Designing a helical minibinder against an iron-sulfur cluster carrier protein

The site on this target, an iron-sulfur cluster carrier protein, poses a problem of mixed chemistry. Methionines, leucines and a tryptophan lie among charged side chains and loops with polar backbone groups. Covering nonpolar surface releases water, which generally helps two proteins associate, but any polar group stripped of its water needs a new partner. The binder that has to balance these demands is a three-helix protein of 74 residues.

Target sequence: MKAPWKRNEGISEEQVRQVLRQVQEPVFQRDLVSLEMVKDIGIKGSKVSLTLELATPAHPLKEQIAAACREAVEQIEGVNEVEVALTANVVPHHAGDGQQAPLPGVKNIFAIGSGKGGVGKSTVSANLALALARYGAKVGLLDGDVYGPSIPMLLGIQADEKPAIQGNQMIPLTKYGIKVMSLGLLIEEDTAVVWRGPMLGKAVQQMLHDVAWGELDYLVIDLPPGTGDVQLTLAQSVPLAGAVVVTTPQNVALLDVRRAIGMFQRVQTPLLGIIENMSYFLCPHCGQRTDIFKHGGGRVASEKLGIPFLGEIPLDPSISIGGDEGTPVVAVDPEAQQTKIYMEIAGAVALRISLLNFEATRKPTIRWTGKKV

Starting binder sequence: MSEAYEAMMKILQRILRKLKRGEVSDEEKEEIRETLKEIKEDADELLENGEITDEEYLKIVFAITKIKLWLEQN

Here is the predicted structure of the unmutated complex.
Amino acid sequence: MKAPWKRNEGISEEQVRQVLRQVQEPVFQRDLVSLEMVKDIGIKGSKVSLTLELATPAHPLKEQIAAACREAVEQIEGVNEVEVALTANVVPHHAGDGQQAPLPGVKNIFAIGSGKGGVGKSTVSANLALALARYGAKVGLLDGDVYGPSIPMLLGIQADEKPAIQGNQMIPLTKYGIKVMSLGLLIEEDTAVVWRGPMLGKAVQQMLHDVAWGELDYLVIDLPPGTGDVQLTLAQSVPLAGAVVVTTPQNVALLDVRRAIGMFQRVQTPLLGIIENMSYFLCPHCGQRTDIFKHGGGRVASEKLGIPFLGEIPLDPSISIGGDEGTPVVAVDPEAQQTKIYMEIAGAVALRISLLNFEATRKPTIRWTGKKV
Amino acid sequence: MSEAYEAMMKILQRILRKLKRGEVSDEEKEEIRETLKEIKEDADELLENGEITDEEYLKIVFAITKIKLWLEQN
């Protein structure tokens, strides 16, 4: 037995950091220590504790990273117990030159667009926002479609549910744990019918500043369908961290995706990726997949244009029924295959936003990966 | 041009400040509803005639909307 002044020097904070330098963050492909993701190392005898601070709460691999940290620290001689706590600090988007000022407290605004109507974009937008919230992110959803607002119905917002007023600001509705606003909740139908594209963009911008969003990790904007002046004006009116394009598997999808990408490129908005909605039929009785279309037009567009492919969403009657009844699948059925698909896509979106924001705060290295056309 | 806009906004801002104080009778609420209706009709006409800008019109509409929300909840 050693005298009190001859303490056992088995474990130090530097040893813990050194083994953690061997653990890579799988998306950033750099070690956790170099990324400054290892916080609050504590050592009590043979117990080591640390906090792993991730770039988003929506990180789909967070448990895998925590396990890798635990395993690496457990290899240190004298370590018997390892405790890894998870937290997140979402990297905010910084508006570029000529962009509108950020909304106070809103770290990232991203848009969901499409080249045409009829692709199910609003259903995708609602379930994607809910998936981000299910990961524990603070999420808002804005319905940007004045002429055919879908978001209130998809979320089960009743006719008597109106935003509250506090001082000069409107308090957004809360549904299924996300904050929600729509021009359709605020503006009478006959008023909106005279609004053209430039006025609509200004109206959305005014609404965003009049709403008390509070602290948000993500504000999702469901753009109107198409690539006309309305969509362009809306995209120019907010400081977007990125854009997602929703399409279908049909052969013409490349043209629609190219139009949507061209619009976002004109406003210098990064492309987060392509979602192919209604990609295959999923039988509600047996769960068997049937490919209704000959080609994955969204996947082909992704390959030809060098834009990430975020995934496929099945054509499923339960998704449509849930939208009509205000019970989106992600909100009401955590075990549904469709919920798991939305969760995977949401995680990929959140990671890509954080990666792009992180790279924008570092010394740039100009790289062309062959994805651009 | 902006004279009509400023007159309408002065009225709406005065209403908003009155609502913040929170003591508005049912008779006053009805008077406010009639005033909002008149302002909206005037703003629609001025926009159609090109006598106010899109931005001015939208500020009027959103001010009216905030007042209507308060009235529905109080």

Nothing here has been measured: the structures and all effects on binding are computed. Each variant is made from, and compared with, the best design so far, called the template.

1. Asp26→Glu lengthens an acidic side chain in binder helix 2 that has no lasting contact with the target. Predicted binding is essentially unchanged, and the starting design remains the template. The glutamate finds no partner either, as might be expected when a replacement keeps the same charge and lies away from the interface.

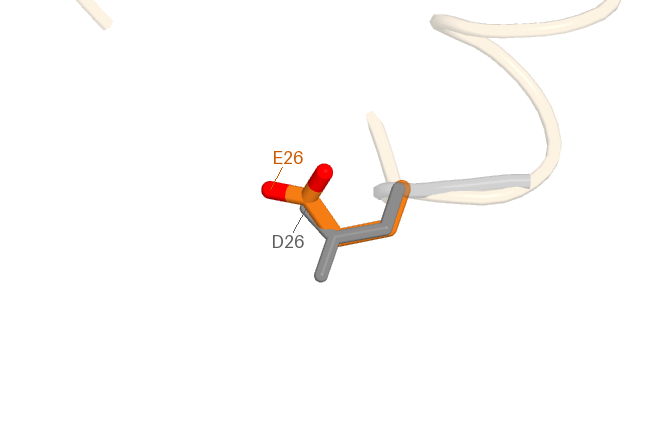
Asp26→Glu, with the old side chain gray and the new one orange; target residues, blue in close-ups, are too distant to appear here. Only one of the repeated predictions is pictured each time, with dashes for its possible hydrogen bonds; the text follows the consensus of the predictions, so the two can differ.

2. Glu48→Leu puts a nonpolar side chain in place of another helix 2 acid with no steady hold on the target. The replacement is computed to be neutral and is not kept. Leucine makes no consistent contact, so it probably buries little target surface. Elsewhere, binder Gln73 loses its hydrogen bond to the backbone of target Pro163, at no evident cost.

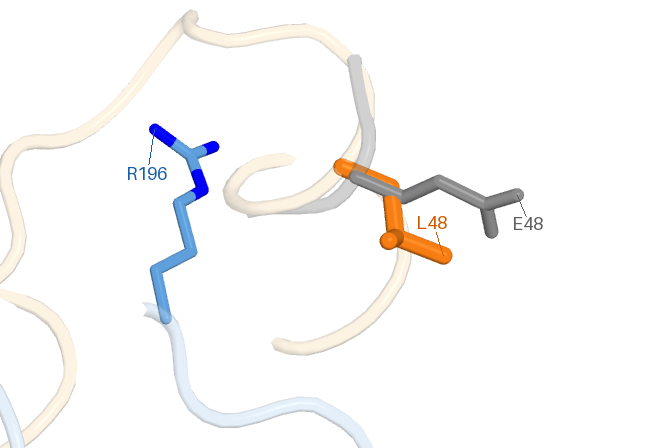
Glu48→Leu, shown with target Arg196.

3. Glu3→Arg + Trp70→Tyr alters both ends of the binder. Glu3, in helix 1, does not engage the target, while Trp70, in helix 3, rests against target Ile165. Predicted binding is improved, and this variant becomes the template. Tyr70 keeps the Ile165 contact and adds a hydrogen bond to the backbone of target Gly167. Binder Lys20 gains a hydrogen bond to target Asn168, while binder Gln73 loses its bond to Pro163. Tyrosine plausibly suits the spot because its ring covers nonpolar surface while its hydroxyl can reach a loop backbone. Arg3 makes no steady contact, but neither replacement is tested alone, so the gain belongs to the pair.

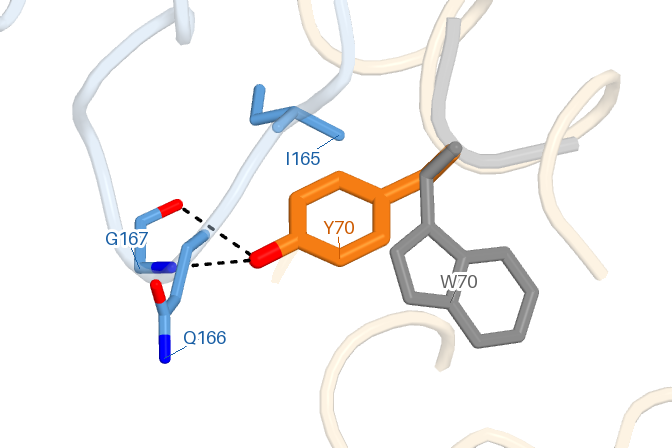
Trp70→Tyr, shown with target Ile165, Gln166 and Gly167.

4. Leu47→Tyr enlarges a helix 2 residue that lies against target Met199. Predicted binding stays about the same, so the template keeps leucine. The tyrosine reaches target Val194 and Arg196 as well as Met199, and binder Asp54 gains a salt bridge to target Lys202. The extra contacts bring no clear benefit, perhaps because the cost of dehydrating polar groups offsets them.

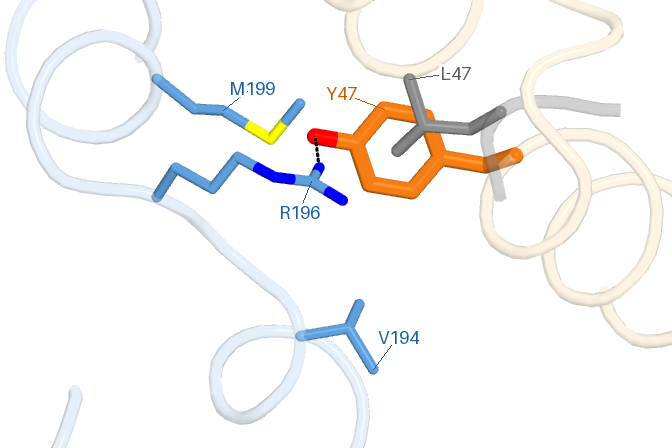
Leu47→Tyr, shown with target Val194, Arg196 and Met199.

5. Phe62→Trp + Lys66→Ser changes neighboring turns of helix 3. Phe62 sits among target Met170, Ala203, Gln206 and Met207. Lys66 lies along target Ile165, hydrogen-bonds to the backbone of Asn168 and forms a salt bridge with Asp210. The pair is computed to be strongly unfavorable and is discarded. Trp62 keeps most of the old neighbors, loses Ala203, and adds target Leu186 and a hydrogen bond to Asp210. Ser66 only grazes target Ile165 and Met170. Serine is probably too short to stand in for lysine, and it has no charge to offer, though the larger ring at position 62 may also contribute to the loss.

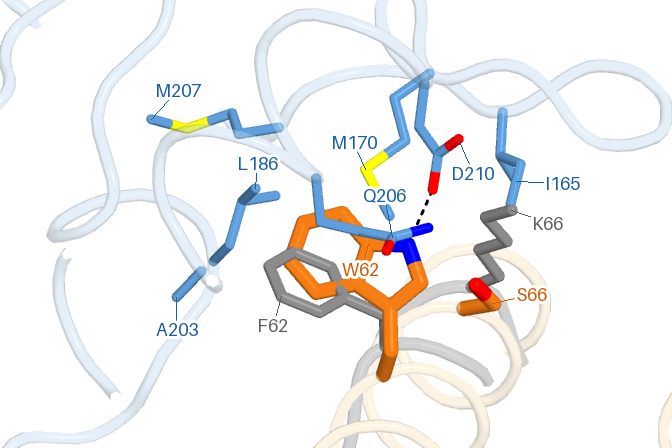
Phe62→Trp + Lys66→Ser, shown with target Ile165, Met170, Leu186, Ala203, Gln206, Met207 and Asp210.

6. Asp54→Leu removes a negative charge early in helix 3, where the aspartate touches target Met199. Predicted binding is sharply reduced, and the template stands. The variant cannot be placed reliably on the target, so there are no new contacts to interpret. Leucine might seem a natural neighbor for methionine, which suggests that the aspartate supplies something beyond this packing.

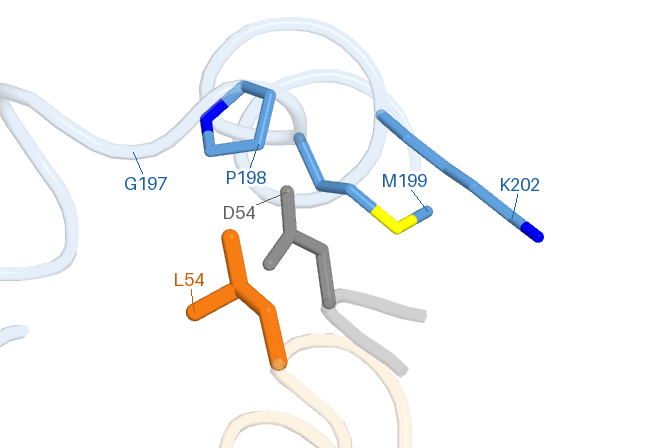
Asp54→Leu, shown with target Gly197, Pro198, Met199 and Lys202.

7. Lys66→Arg keeps the positive charge at the helix 3 position that meets target Ile165, the Asn168 backbone and Asp210. The replacement is computed to be unfavorable, and lysine stays. Arginine preserves both the hydrogen bond and the salt bridge but no longer lies against Ile165. Binder Lys20 also loses contact with target Gly167, while binder Asp54 gains a salt bridge to target Lys202. Charge alone seems insufficient here: lysine's slender chain may fit along the isoleucine in a way that neither arginine nor serine can match.

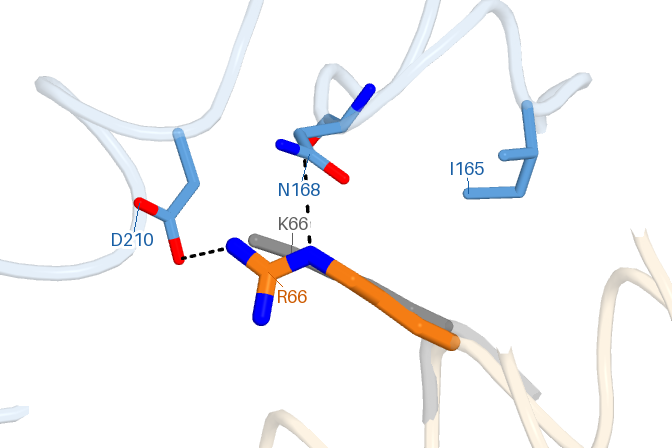
Lys66→Arg, shown with target Ile165, Asn168 and Asp210.

8. Leu69→His brings a polar ring to a helix 3 position that nestles against target Ile165 and Met170. Predicted binding is greatly reduced, and the replacement is dropped. No trustworthy arrangement of the complex emerges. A likely reason is that these nonpolar neighbors offer histidine's ring nitrogens little in exchange for the water they would give up.

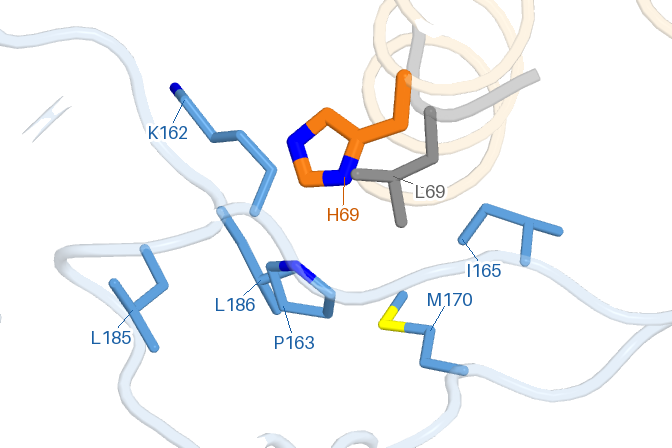
Leu69→His, shown with target Lys162, Pro163, Ile165, Met170, Leu185 and Leu186.

9. Ile15→Leu exchanges one isomer for another in helix 1, at a position without persistent target contact. This leaves predicted binding about where it was, and the template retains isoleucine. Leucine also stays out of the interface, and the binder's fold presumably accepts either branching pattern.

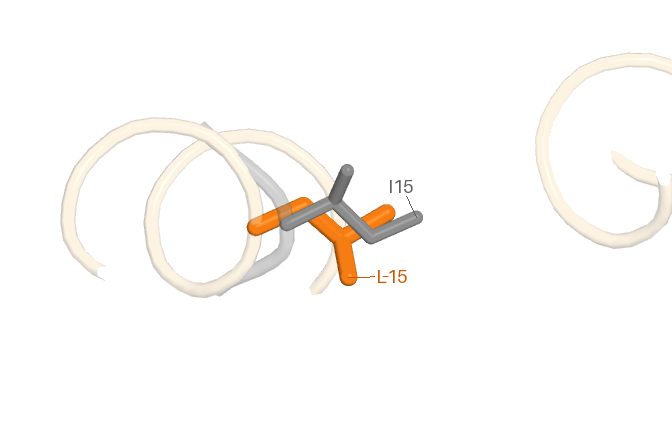
Ile15→Leu, with no target residue near enough to draw.

10. Asp54→Met places a long, flexible side chain where the helix 3 aspartate meets target Met199. It is computed to be highly unfavorable and is not carried forward. The new methionine touches target Met199 and Lys202, while binder Leu47 loses its contact with Met199. Those shifts hardly explain so large an effect. Since leucine also fares badly here, the acid itself may matter, perhaps by stabilizing the start of the helix or by attracting Lys202, although that salt bridge appears only in some variants.

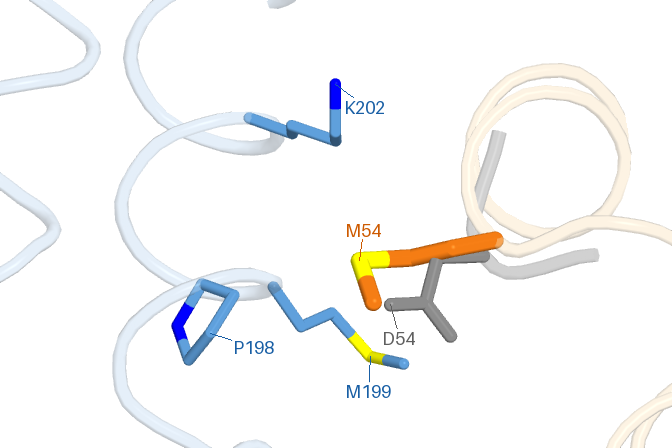
Asp54→Met, shown with target Pro198, Met199 and Lys202.

11. Met1→Ser shortens the binder's first residue, which lies outside the helices and has no regular partner on the target. Predicted binding is effectively unchanged, and so is the template. Serine likewise makes no lasting contact, consistent with a chain end that contributes little to the interface.

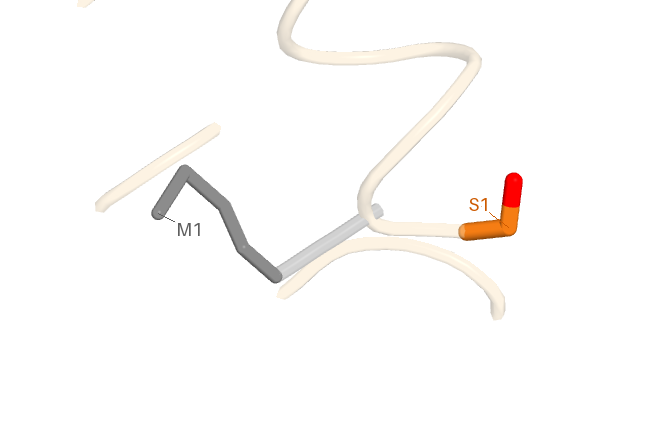
Met1→Ser, with the old binder laid onto the new pose and no target residue near enough to draw.

12. Gln73→Met removes an amide near the end of helix 3, where the template's glutamine hydrogen-bonds to the backbone of target Ile165. The computed effect is neutral, and glutamine is retained. Methionine leans against Ile165 in place of the hydrogen bond. The two interactions may be of similar worth, or neither may count for much this close to the binder's end.

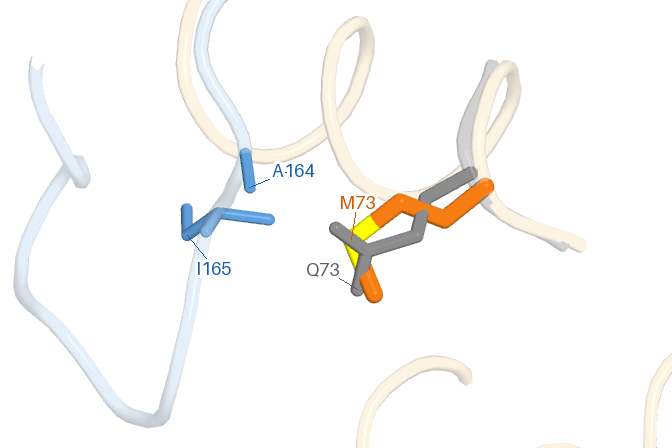
Gln73→Met, shown with target Ala164 and Ile165.

13. Lys40→Tyr puts an aromatic ring in helix 2, where the lysine rests on target Thr191. The replacement is computed to be favorable and enters the template. Tyr40 lies against target Glu188 and hydrogen-bonds to the backbones of Leu186 and Glu188. Nearby, binder Asp44 gains a hydrogen bond to target Thr191 and a contact with Val193. A rigid ring tipped with a hydroxyl, which can both donate and accept hydrogen bonds, probably helps seat helix 2 against this loop. That apparently outweighs any repulsion from binder Glu41, which now comes close to target Asp190.

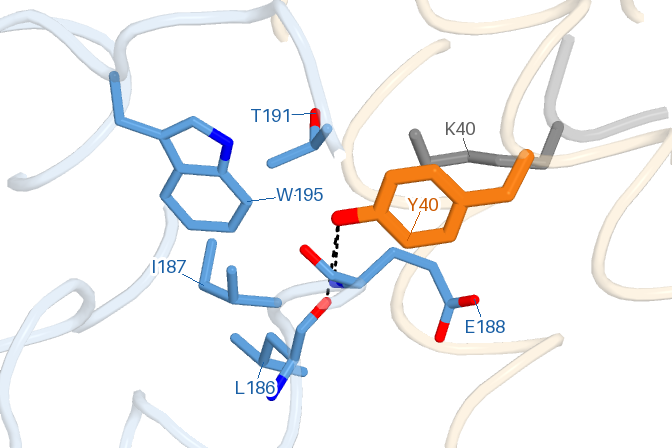
Lys40→Tyr, shown with target Leu186, Ile187, Glu188, Thr191 and Trp195.

14. Glu48→Leu repeats the helix 2 replacement of variant 2 on the current template, where the glutamate touches target Val193. Predicted binding is improved, making this variant the new template. Leu48 touches the same valine, while binder Lys20 loses its contact with target Gly167. The likely gain comes from pairing a nonpolar target side chain with a nonpolar partner instead of an acid. In variant 2, position 48 had no steady partner. The intervening replacements seem to have brought it within reach, so a neutral result can be worth revisiting once the surroundings change.

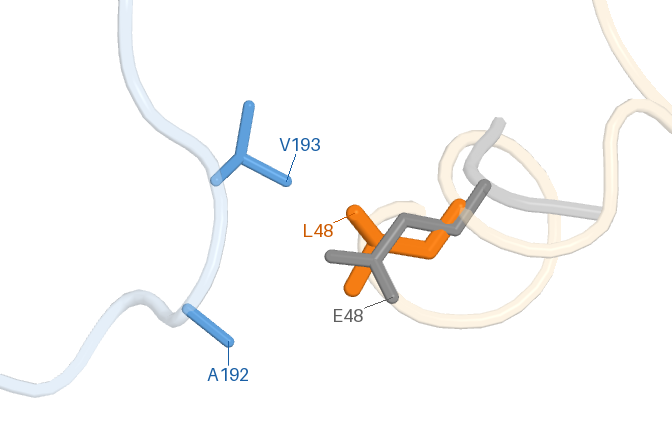
Glu48→Leu, shown with target Ala192 and Val193.

15. Phe62→Gln + Leu69→Ala makes one helix 3 side chain polar and shortens another. In this template, Phe62 contacts target Met170, Leu186, Gln206, Met207 and Asp210, and Leu69 contacts target Pro163, Ile165, Met170 and Leu185. Predicted binding is severely reduced, and the pair is rejected. The computation yields no dependable placement of the binder. Loss of nonpolar packing around Met170 is the probable cause, though the share due to each replacement is unknown.

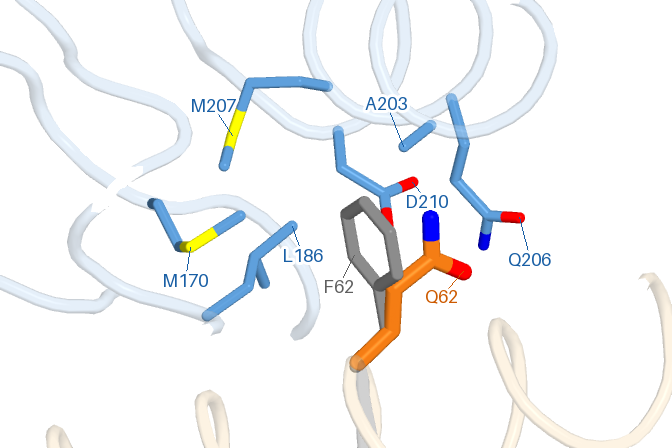
Phe62→Gln, with the variant laid onto the earlier design's pose, shown with target Met170, Leu186, Ala203, Gln206, Met207 and Asp210.

The best design overall is variant 14, which carries Glu3→Arg + Lys40→Tyr + Glu48→Leu + Trp70→Tyr. Its predicted binding is greatly improved over the start, and its interface is modelled with confidence.

Final binder sequence: MSRAYEAMMKILQRILRKLKRGEVSDEEKEEIRETLKEIYEDADELLLNGEITDEEYLKIVFAITKIKLYLEQN

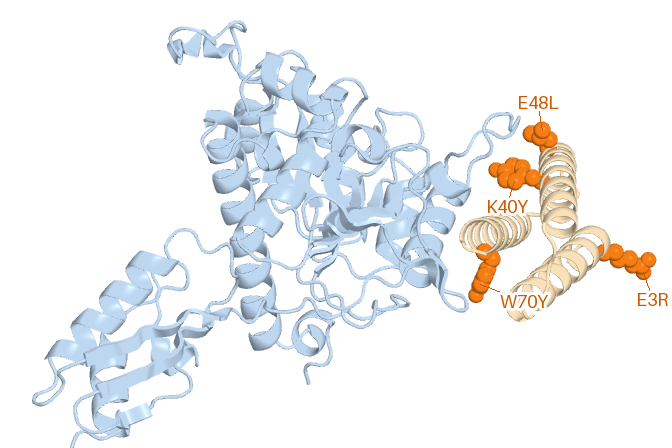
The final complex, with the target pale blue, the binder pale orange and the side chains that differ from the start as orange spheres.

Against this target, the predictions favor a binder whose helix 3 presents a nonpolar face. Binder Tyr57, Leu58 and Val61 cover the region around target Trp195, though no variant tests them, and Phe62 and Leu69 both meet target Met170. Charged binder residues border this face: Glu55 pairs with target Lys202, Lys68 with target Glu188, and Lys66 with target Asp210. Lysine is preferred at position 66, apparently for its packing as well as its charge, and aspartate at position 54.

Around that core, the predictions favor tyrosine at binder position 40, where it can bond to a loop backbone, and leucine at 48 once it can reach target Val193. Binder Tyr70 makes a similar backbone bond, but is supported only in combination with Arg3. The changes computed to be worth avoiding are nonpolar replacements of Asp54, arginine at 66, histidine at 69, and the paired replacements that disturb Phe62 along with Lys66 or Leu69.